# Editing a minibinder against the Nocardia head-to-tail stopper

The target is the head-to-tail stopper from Nocardia.

Target sequence: MLPTPYTVVVSDYSERHTEAGRLVTEWTPRSQREPVYGWGPPQTSEPKIIGYDRLVVEVELLAPPTFSVKPNDRVRLGGSDYRVIGYAEDYTHGPFGFRPGVVVNLRRFEG

Starting binder: SQEEMKAEIRKNVERLEKMERDGKTDKMPKDAYRNMQFMIKLGKIPAASKDNSKLASLLRAIIPKLLQALIIIAKLNQ

Computed backbone of the complex, before any changes:
């Protein structure tokens, strides 16, 4: 397992209905910080755009293969909050059992 | 030496990038190529630029050898 010099806070997205039937969305921070390799802007010459709704990726989070998030979860890193776009990109199916990690695509959360 | 390893990584990344532009990566095993793409991404983030980190040290040792092996396999499949 490659070393993970940083940690981030993941907040899990969930939905519930109130007694009046209103949809309420919630983000619940995990009790433990999650280890990661690091993050940076997308490393392409063109904007990285993901999904049917064409969301622009602003940060790629590089994380170990056990890092688990789902769309609309939130990640706090570098002092800022980000929304997870789509599912993690899997880079773990190579030869010799080498499973380096996943890429999680993030964008700034706008209020 | 760290400077020699950094230069070797850069040289091999540039070689791979040229092969990508020339359409010569189509013969690489897809999953091994994706492994290498992740390792290159790791090498470019700020944490990997720190000379003293365990991550940076491992990347400098692993990336050139894995990349060279992948390039050789791609040439054999042409």
């Amino acid at each position: 397992m490659l070393p993970t010099p940083y940690t981030v806070v993941v907040s899990d997205y969930s939905e519930r209905h109130t007694e009046a039937g209103r949809l309420v969305t919630e983000w619940t921070p995990r009790s433990q910080r999650e280890p990661v390799y690091g993050w940076g802007p997308p490393q392409t010459s063109e904007p990285k755009i993901i999904g049917y709704d064409r969301l622009v990726v602003e940060v790629e989070l590089l994380a170990p293969p056990t890092f688990s998030v789902k769309p609309n979860d939130r990640v706090r890193l570098g002092g800022s909050d980000y929304r997870v776009i789509g599912y993690a990109e899997d880079y773990t199916h190579g030869p010799f059992g080498f499973r380096p990690g996943v890429v999680v695509n993030l964008r700034r959360f706008e209020g | 030496s760290q400077e020699e390893m950094k230069a070797e990584i850069r040289k091999n990344v540039e070689r791979l990038e040229k092969m990508e532009r020339d359409g010569k990566t189509d013969k690489m095993p897809k999953d091994a190529y994706r492994n290498m793409q992740f390792m290159i991404k790791l090498g470019k983030i700020p944490a990997a630029s720190k000379d003293n980190s365990k991550l940076a040290s491992l990347l400098r040792a692993i990336i050139p050898k894995l990349l060279q092996a992948l390039i050789i396999i791609a040439k054999l499949n042409q």

All structures and effects on binding here are a prediction model's presumably reasonable guesses, not measurements.

## Leu55Ile

Leu55Ile, in the binder's third helix, leaves the prediction about level with the start. Isoleucine keeps leucine's contact with target Pro3 and also reaches Pro5, but trading one greasy side chain for another brings no clear gain. The starting sequence remains the working design.

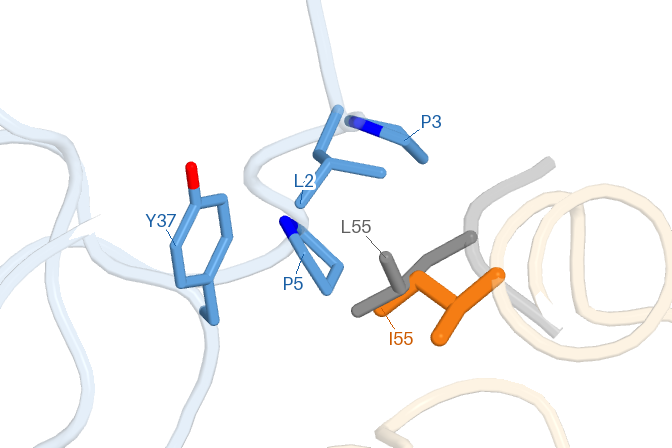
Leu55Ile, with the old side chain in gray, the new one in orange, and target Leu2, Pro3, Pro5 and Tyr37 in blue. Only one of the repeated predictions is pictured each time, with dashes for its possible hydrogen bonds; the text goes by what most predictions agree on, which may be fewer bonds.

## Phe38Leu

Phe38Leu, in the binder's second helix, comes out far behind in the prediction. Phenylalanine nestles among target Tyr37, Leu62, Tyr91, Pro100, Gly101, Val102 and Val103. With leucine, the binder cannot be placed reliably, suggesting that this largely hydrophobic pocket needs the broad ring.

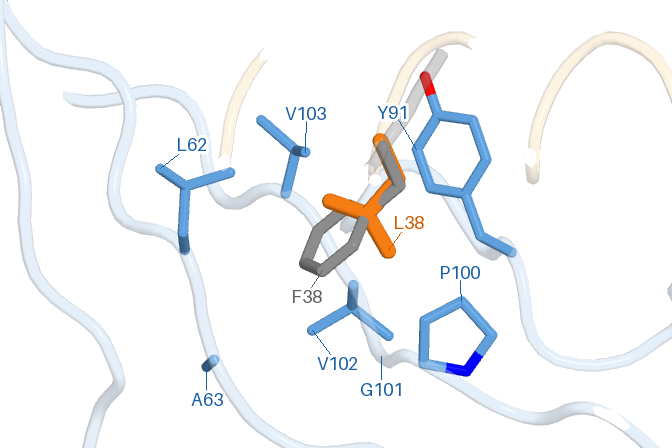
Phe38Leu among target Leu62, Tyr91, Pro100 and Val103.

## Lys54Trp

Lys54Trp, in the third helix, makes little predicted difference. Tryptophan rests against target Pro3, as lysine does. Elsewhere the binder gains contacts with target Phe96 and Phe98 but loses others, including a hydrogen bond to Gln43, so the changes may cancel.

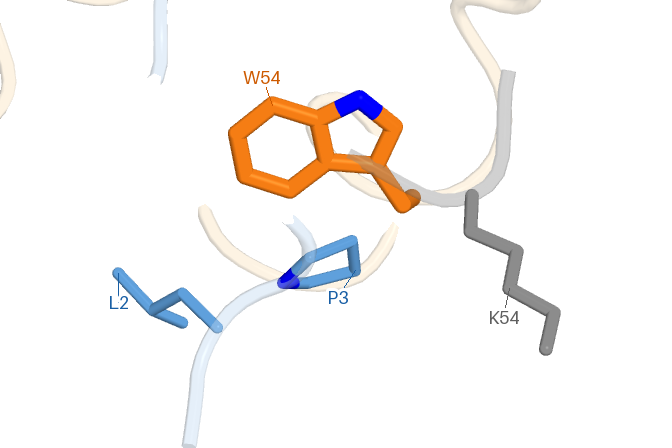
Lys54Trp beside target Leu2 and Pro3.

## Asp31His

The predicted effect of Asp31His, in the second helix, is neutral. Both side chains lean on target His93, a contact that apparently does not need a negative charge.

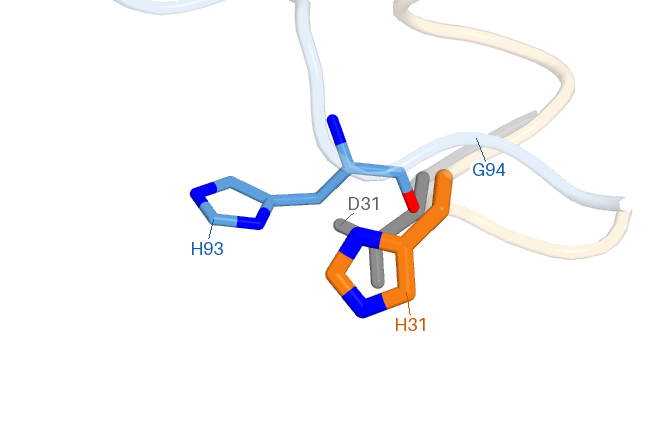
Asp31His next to target His93 and Gly94.

## Gln37Thr + Lys44Tyr

Gln37Thr + Lys44Tyr has a strongly negative predicted effect. In the working design's second helix, Gln37 grazes target Tyr91 and Lys44 lies against target Gln43. The variant has no dependable docked position. Threonine is a poorer helix former and tyrosine replaces a flexible charge with a bulky ring, but neither edit can be singled out.

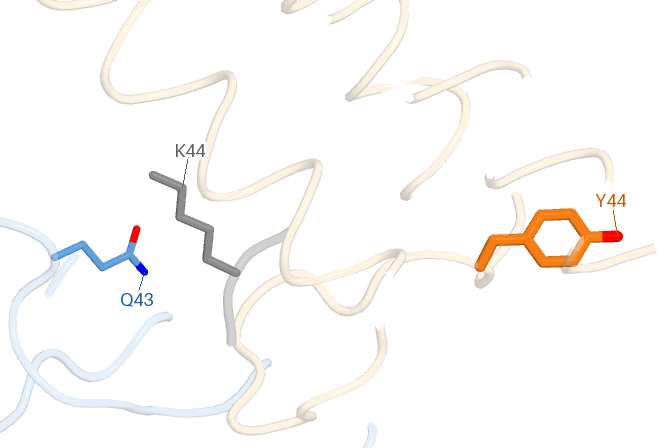
Lys44Tyr near target Gln43, with the variant overlaid on the earlier pose.

## Leu55Gln

Leu55Gln comes out ahead in the prediction and becomes the working design. Where leucine touches target Pro3, glutamine touches Pro5. Binder Ala56 also meets that proline, and binder Asp51 gains a hydrogen bond to target Tyr6, while binder Lys54 leaves target Pro3. The benefit may come from this resettling along the target's N-terminal stretch, where glutamine can offer its carbon stem and leave its amide exposed to water.

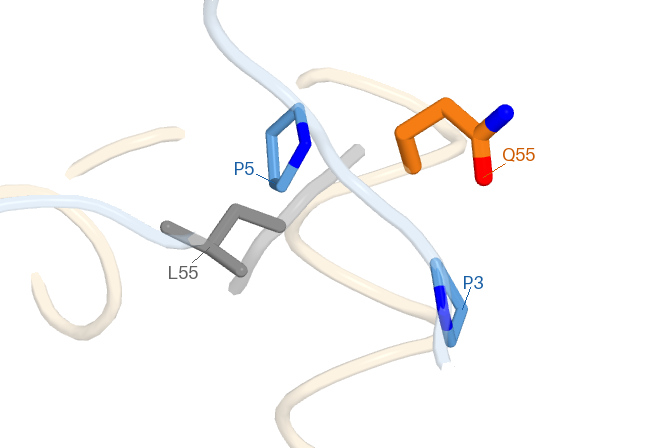
Leu55Gln with target Pro3 and Pro5, the old binder overlaid on the new pose.

## Asp31Glu

With Asp31Glu, the prediction hardly moves, so aspartate stays. The longer acid still touches target His93 but no longer Gly94, and binder Leu70 and Ile73 part from target Pro95. None of these lost contacts appears decisive.

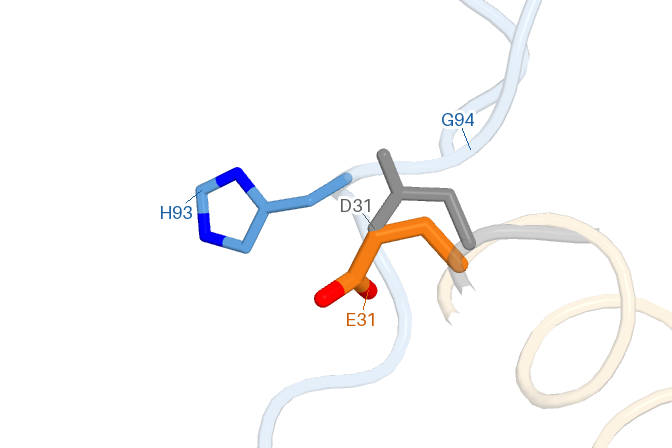
Asp31Glu alongside target His93 and Gly94.

## Ala32Asp + Leu70Phe

The predicted effect of Ala32Asp + Leu70Phe is positive, and both edits join the working design. In the second helix, aspartate keeps alanine's contact with target Pro95. In the third, leucine touches target Pro95 and Phe98, whereas phenylalanine touches just Phe98.

The backbone of binder Ala48 gains a hydrogen bond to target Tyr6, while bonds to target Tyr91 and Gln43 disappear. Pairing aromatic rings could help, but the credit cannot be divided between the edits.

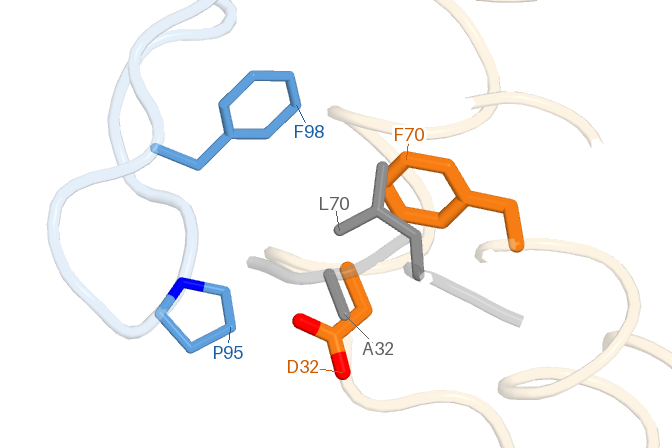
Ala32Asp + Leu70Phe around target Pro95 and Phe98.

## Phe38Leu

Made on the updated working design, Phe38Leu falls far behind in the prediction again. This time the modelled complex shows what goes missing. Leucine still reaches target Tyr91, Pro100 and Gly101, but loses the strand residues Tyr37, Leu62, Val102 and Val103. Binder Arg34 also loses its hydrogen bond to the backbone of target Asp90. Leucine seems too small to span the pocket.

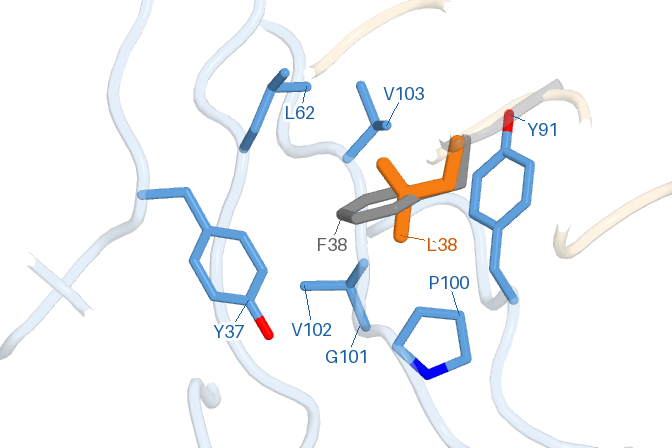
Phe38Leu with target Tyr37, Leu62, Tyr91 and Pro100 through Val103.

## Gln55Leu

Gln55Leu, which restores the starting residue, comes out behind in the prediction, so glutamine stays. Either side chain now touches target Pro3 and Pro5, but with leucine, binder Asp51 leaves target Tyr6 and binder Ala56 leaves target Pro5. Those contacts arrived with glutamine, supporting the idea that it helps seat its neighbours.

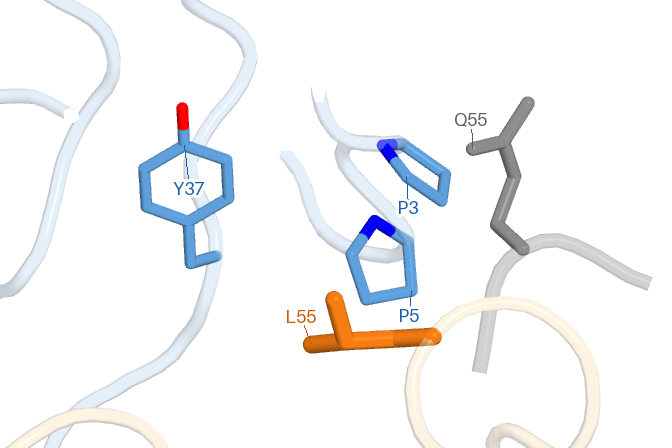
Gln55Leu near target Pro3, Pro5 and Tyr37, the old binder overlaid on the new pose.

## Leu42Asn + Lys44Arg

For Leu42Asn + Lys44Arg, both in the second helix, the predicted effect is sharply negative. In the working design, Leu42 covers target Tyr37 and Leu62, and Lys44 meets target Gln43. No convincing complex emerges for the variant. A polar amide on that hydrophobic patch is a plausible cause, although the arginine may contribute.

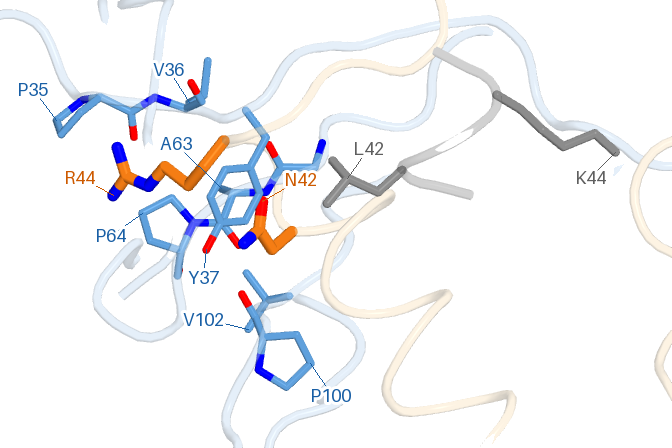
Leu42Asn + Lys44Arg overlaid on the earlier pose, with target residues including Tyr37 and Leu62.

## Phe38Pro

Phe38Pro lands far behind in the prediction. The ring that fills the target's pocket is gone, and the binder's placement becomes uncertain. Proline also lacks the backbone NH needed for helical hydrogen bonding, so it may distort the second helix.

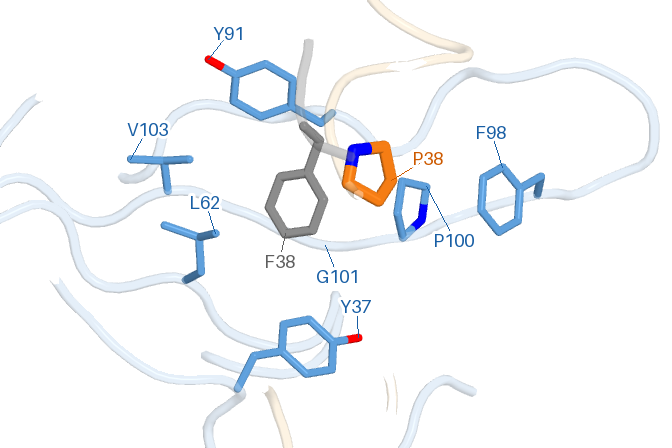
Phe38Pro overlaid on the earlier pose, near target Tyr37, Leu62, Tyr91 and Pro100.

## Asp51Asn

Asp51Asn, in the loop before the binder's third helix, has a positive predicted effect and is carried forward. Asparagine stays against target Tyr6, and binder Gln55 gains a hydrogen bond to the backbone of target Thr4. The backbones of binder Ala47 and Ala48 lose their bonds to target Tyr6. Removing the charge while keeping the shape may let the loop settle better, though this exchange of bonds does not explain the gain by itself.

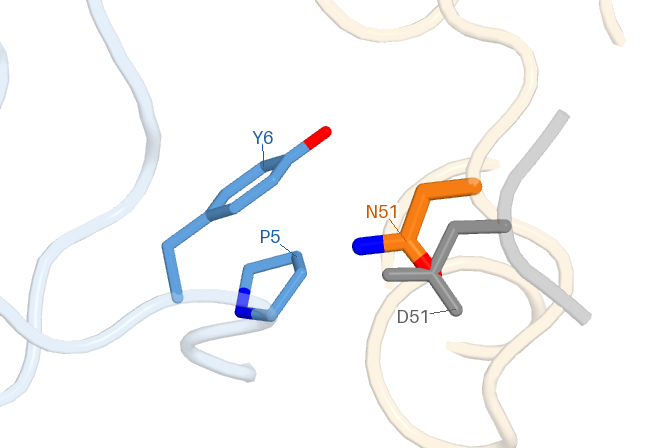
Asp51Asn beside target Pro5 and Tyr6.

## Asn35Ser + Met39Ile

Asn35Ser + Met39Ile, in the second helix, roughly ties with the working design in the prediction and is not kept. Asparagine hydrogen-bonds to the target backbone at Tyr91 and Phe98. Serine does so at Tyr91 and Gly94, but gives up contact with Pro95 and Pro100. Isoleucine, like methionine, touches target Phe98. Each replacement seems to do much the same job as the original.

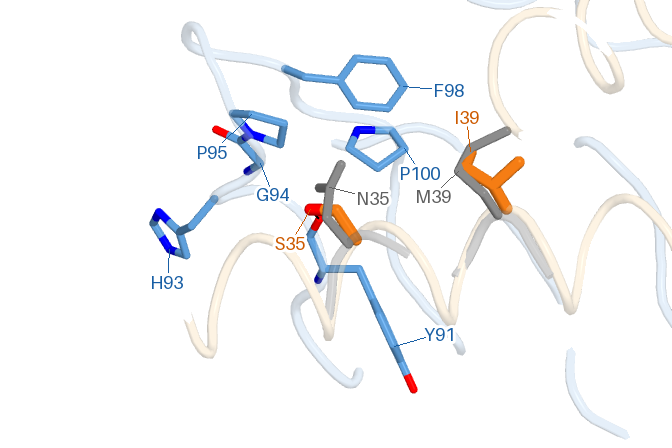
Asn35Ser + Met39Ile facing target Tyr91, Gly94, Pro95, Phe98 and Pro100.

## Leu59Ser

Leu59Ser, in the third helix, has a large negative effect in the prediction. Leucine lies against target Pro3 and Pro5, whereas small, polar serine finds no lasting partner. The binder shifts, gaining backbone hydrogen bonds with target His93 but losing contacts that include the one between its Asn51 and target Tyr6. The leucine probably anchors this helix on the proline rings.

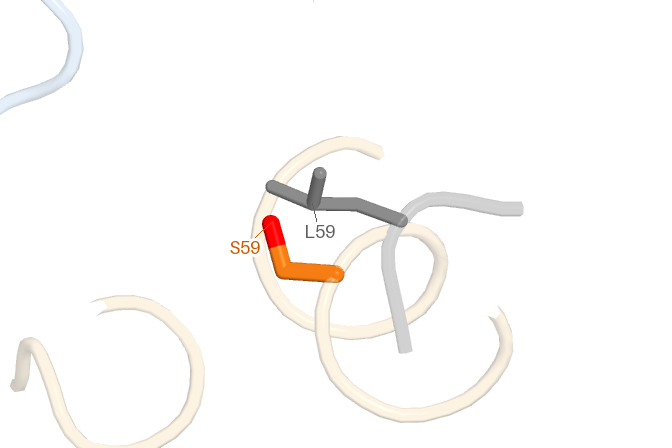
Leu59Ser, with the old binder overlaid on the new pose and no target residue near enough to draw.

## Asn77Gln

Asn77Gln leaves the prediction essentially unchanged and is not adopted. At this far end of the binder's third helix, neither amide makes consistent contact with the target.

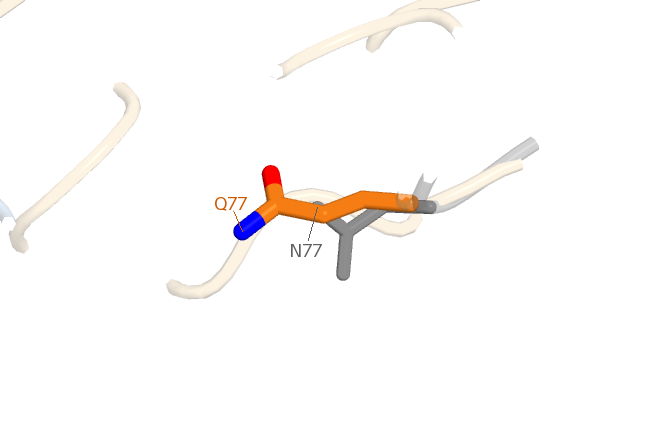
Asn77Gln, with no target residue close enough to show.

## Phe38Val

Phe38Val puts the variant far behind in the prediction. Phenylalanine's contacts across the pocket give way to an uncertain binding arrangement. Valine is greasy but even shorter than leucine, again suggesting that hydrophobicity without reach is not enough.

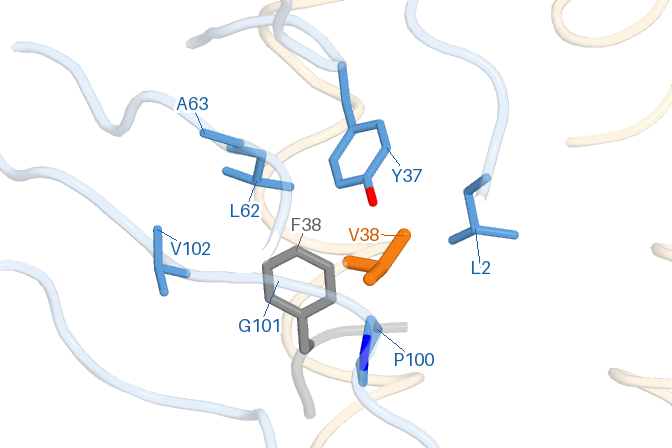
Phe38Val overlaid on the earlier pose, among target Tyr37, Leu62, Pro100 and Val102.

## Asn51Thr + Ser53Gln

The predicted effect of the loop edits Asn51Thr + Ser53Gln is strongly negative. Threonine keeps the contact with target Tyr6 and adds a hydrogen bond to the backbone of Pro5, while glutamine loses serine's faint touch on that proline. Binder Gln55 loses its bond to target Thr4, but other contacts appear. These changes do not readily explain so large a drop, and either edit could be responsible.

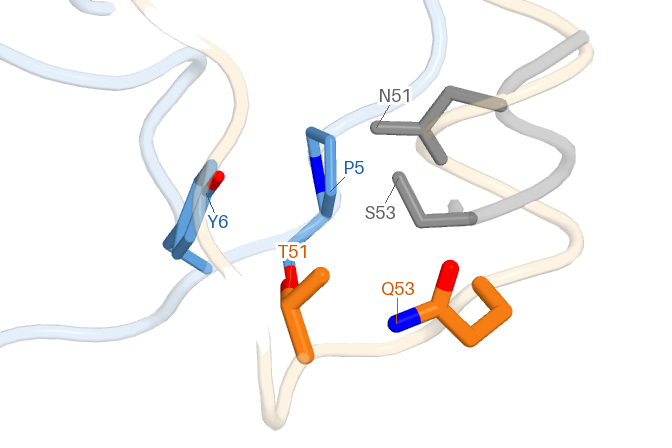
Asn51Thr + Ser53Gln by target Pro5 and Tyr6, the old binder overlaid on the new pose.

## The final design

The best design carries Ala32Asp + Asp51Asn + Leu55Gln + Leu70Phe. It comes out far ahead of the start in the prediction, with a confidently modelled interface.

Final binder: SQEEMKAEIRKNVERLEKMERDGKTDKMPKDDYRNMQFMIKLGKIPAASKNNSKQASLLRAIIPKLLQAFIIIAKLNQ

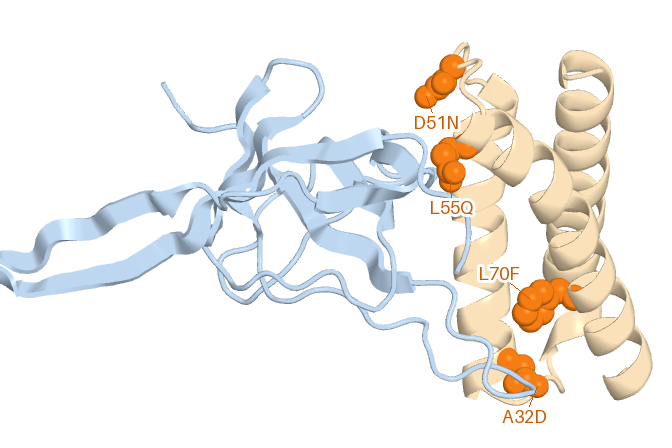
The final complex, with the target in pale blue, the binder in pale orange and the side chains that differ from the start as orange spheres.

## What this target wants from a binder

Above all, the predictions favor phenylalanine at binder position 38, filling the pocket lined by target Tyr37, Leu62, Tyr91 and Pro100 through Val103. Hydrophobic binder Leu42 and Ile45 extend that patch. Nearby, binder Arg34 and Asn35 hydrogen-bond to the target backbone, and binder Lys41 forms a salt bridge with target Glu60, though none of these supporting residues is tested alone.

Along target Pro3 through Tyr6, the predictions favor a mixed binder surface: hydrophobic leucine at 59, with neutral amides at 51 (asparagine) and 55 (glutamine). By target Pro95 and Phe98, they favor binder Asp32 and Phe70 as a pair. Binder positions 31, 54 and 77 tolerate the replacements tried.

The predictions argue against leucine, valine or proline at binder position 38, serine at 59, and a return to leucine at 55. They also disfavor Gln37Thr + Lys44Tyr, Leu42Asn + Lys44Arg and Asn51Thr + Ser53Gln, each as a combination.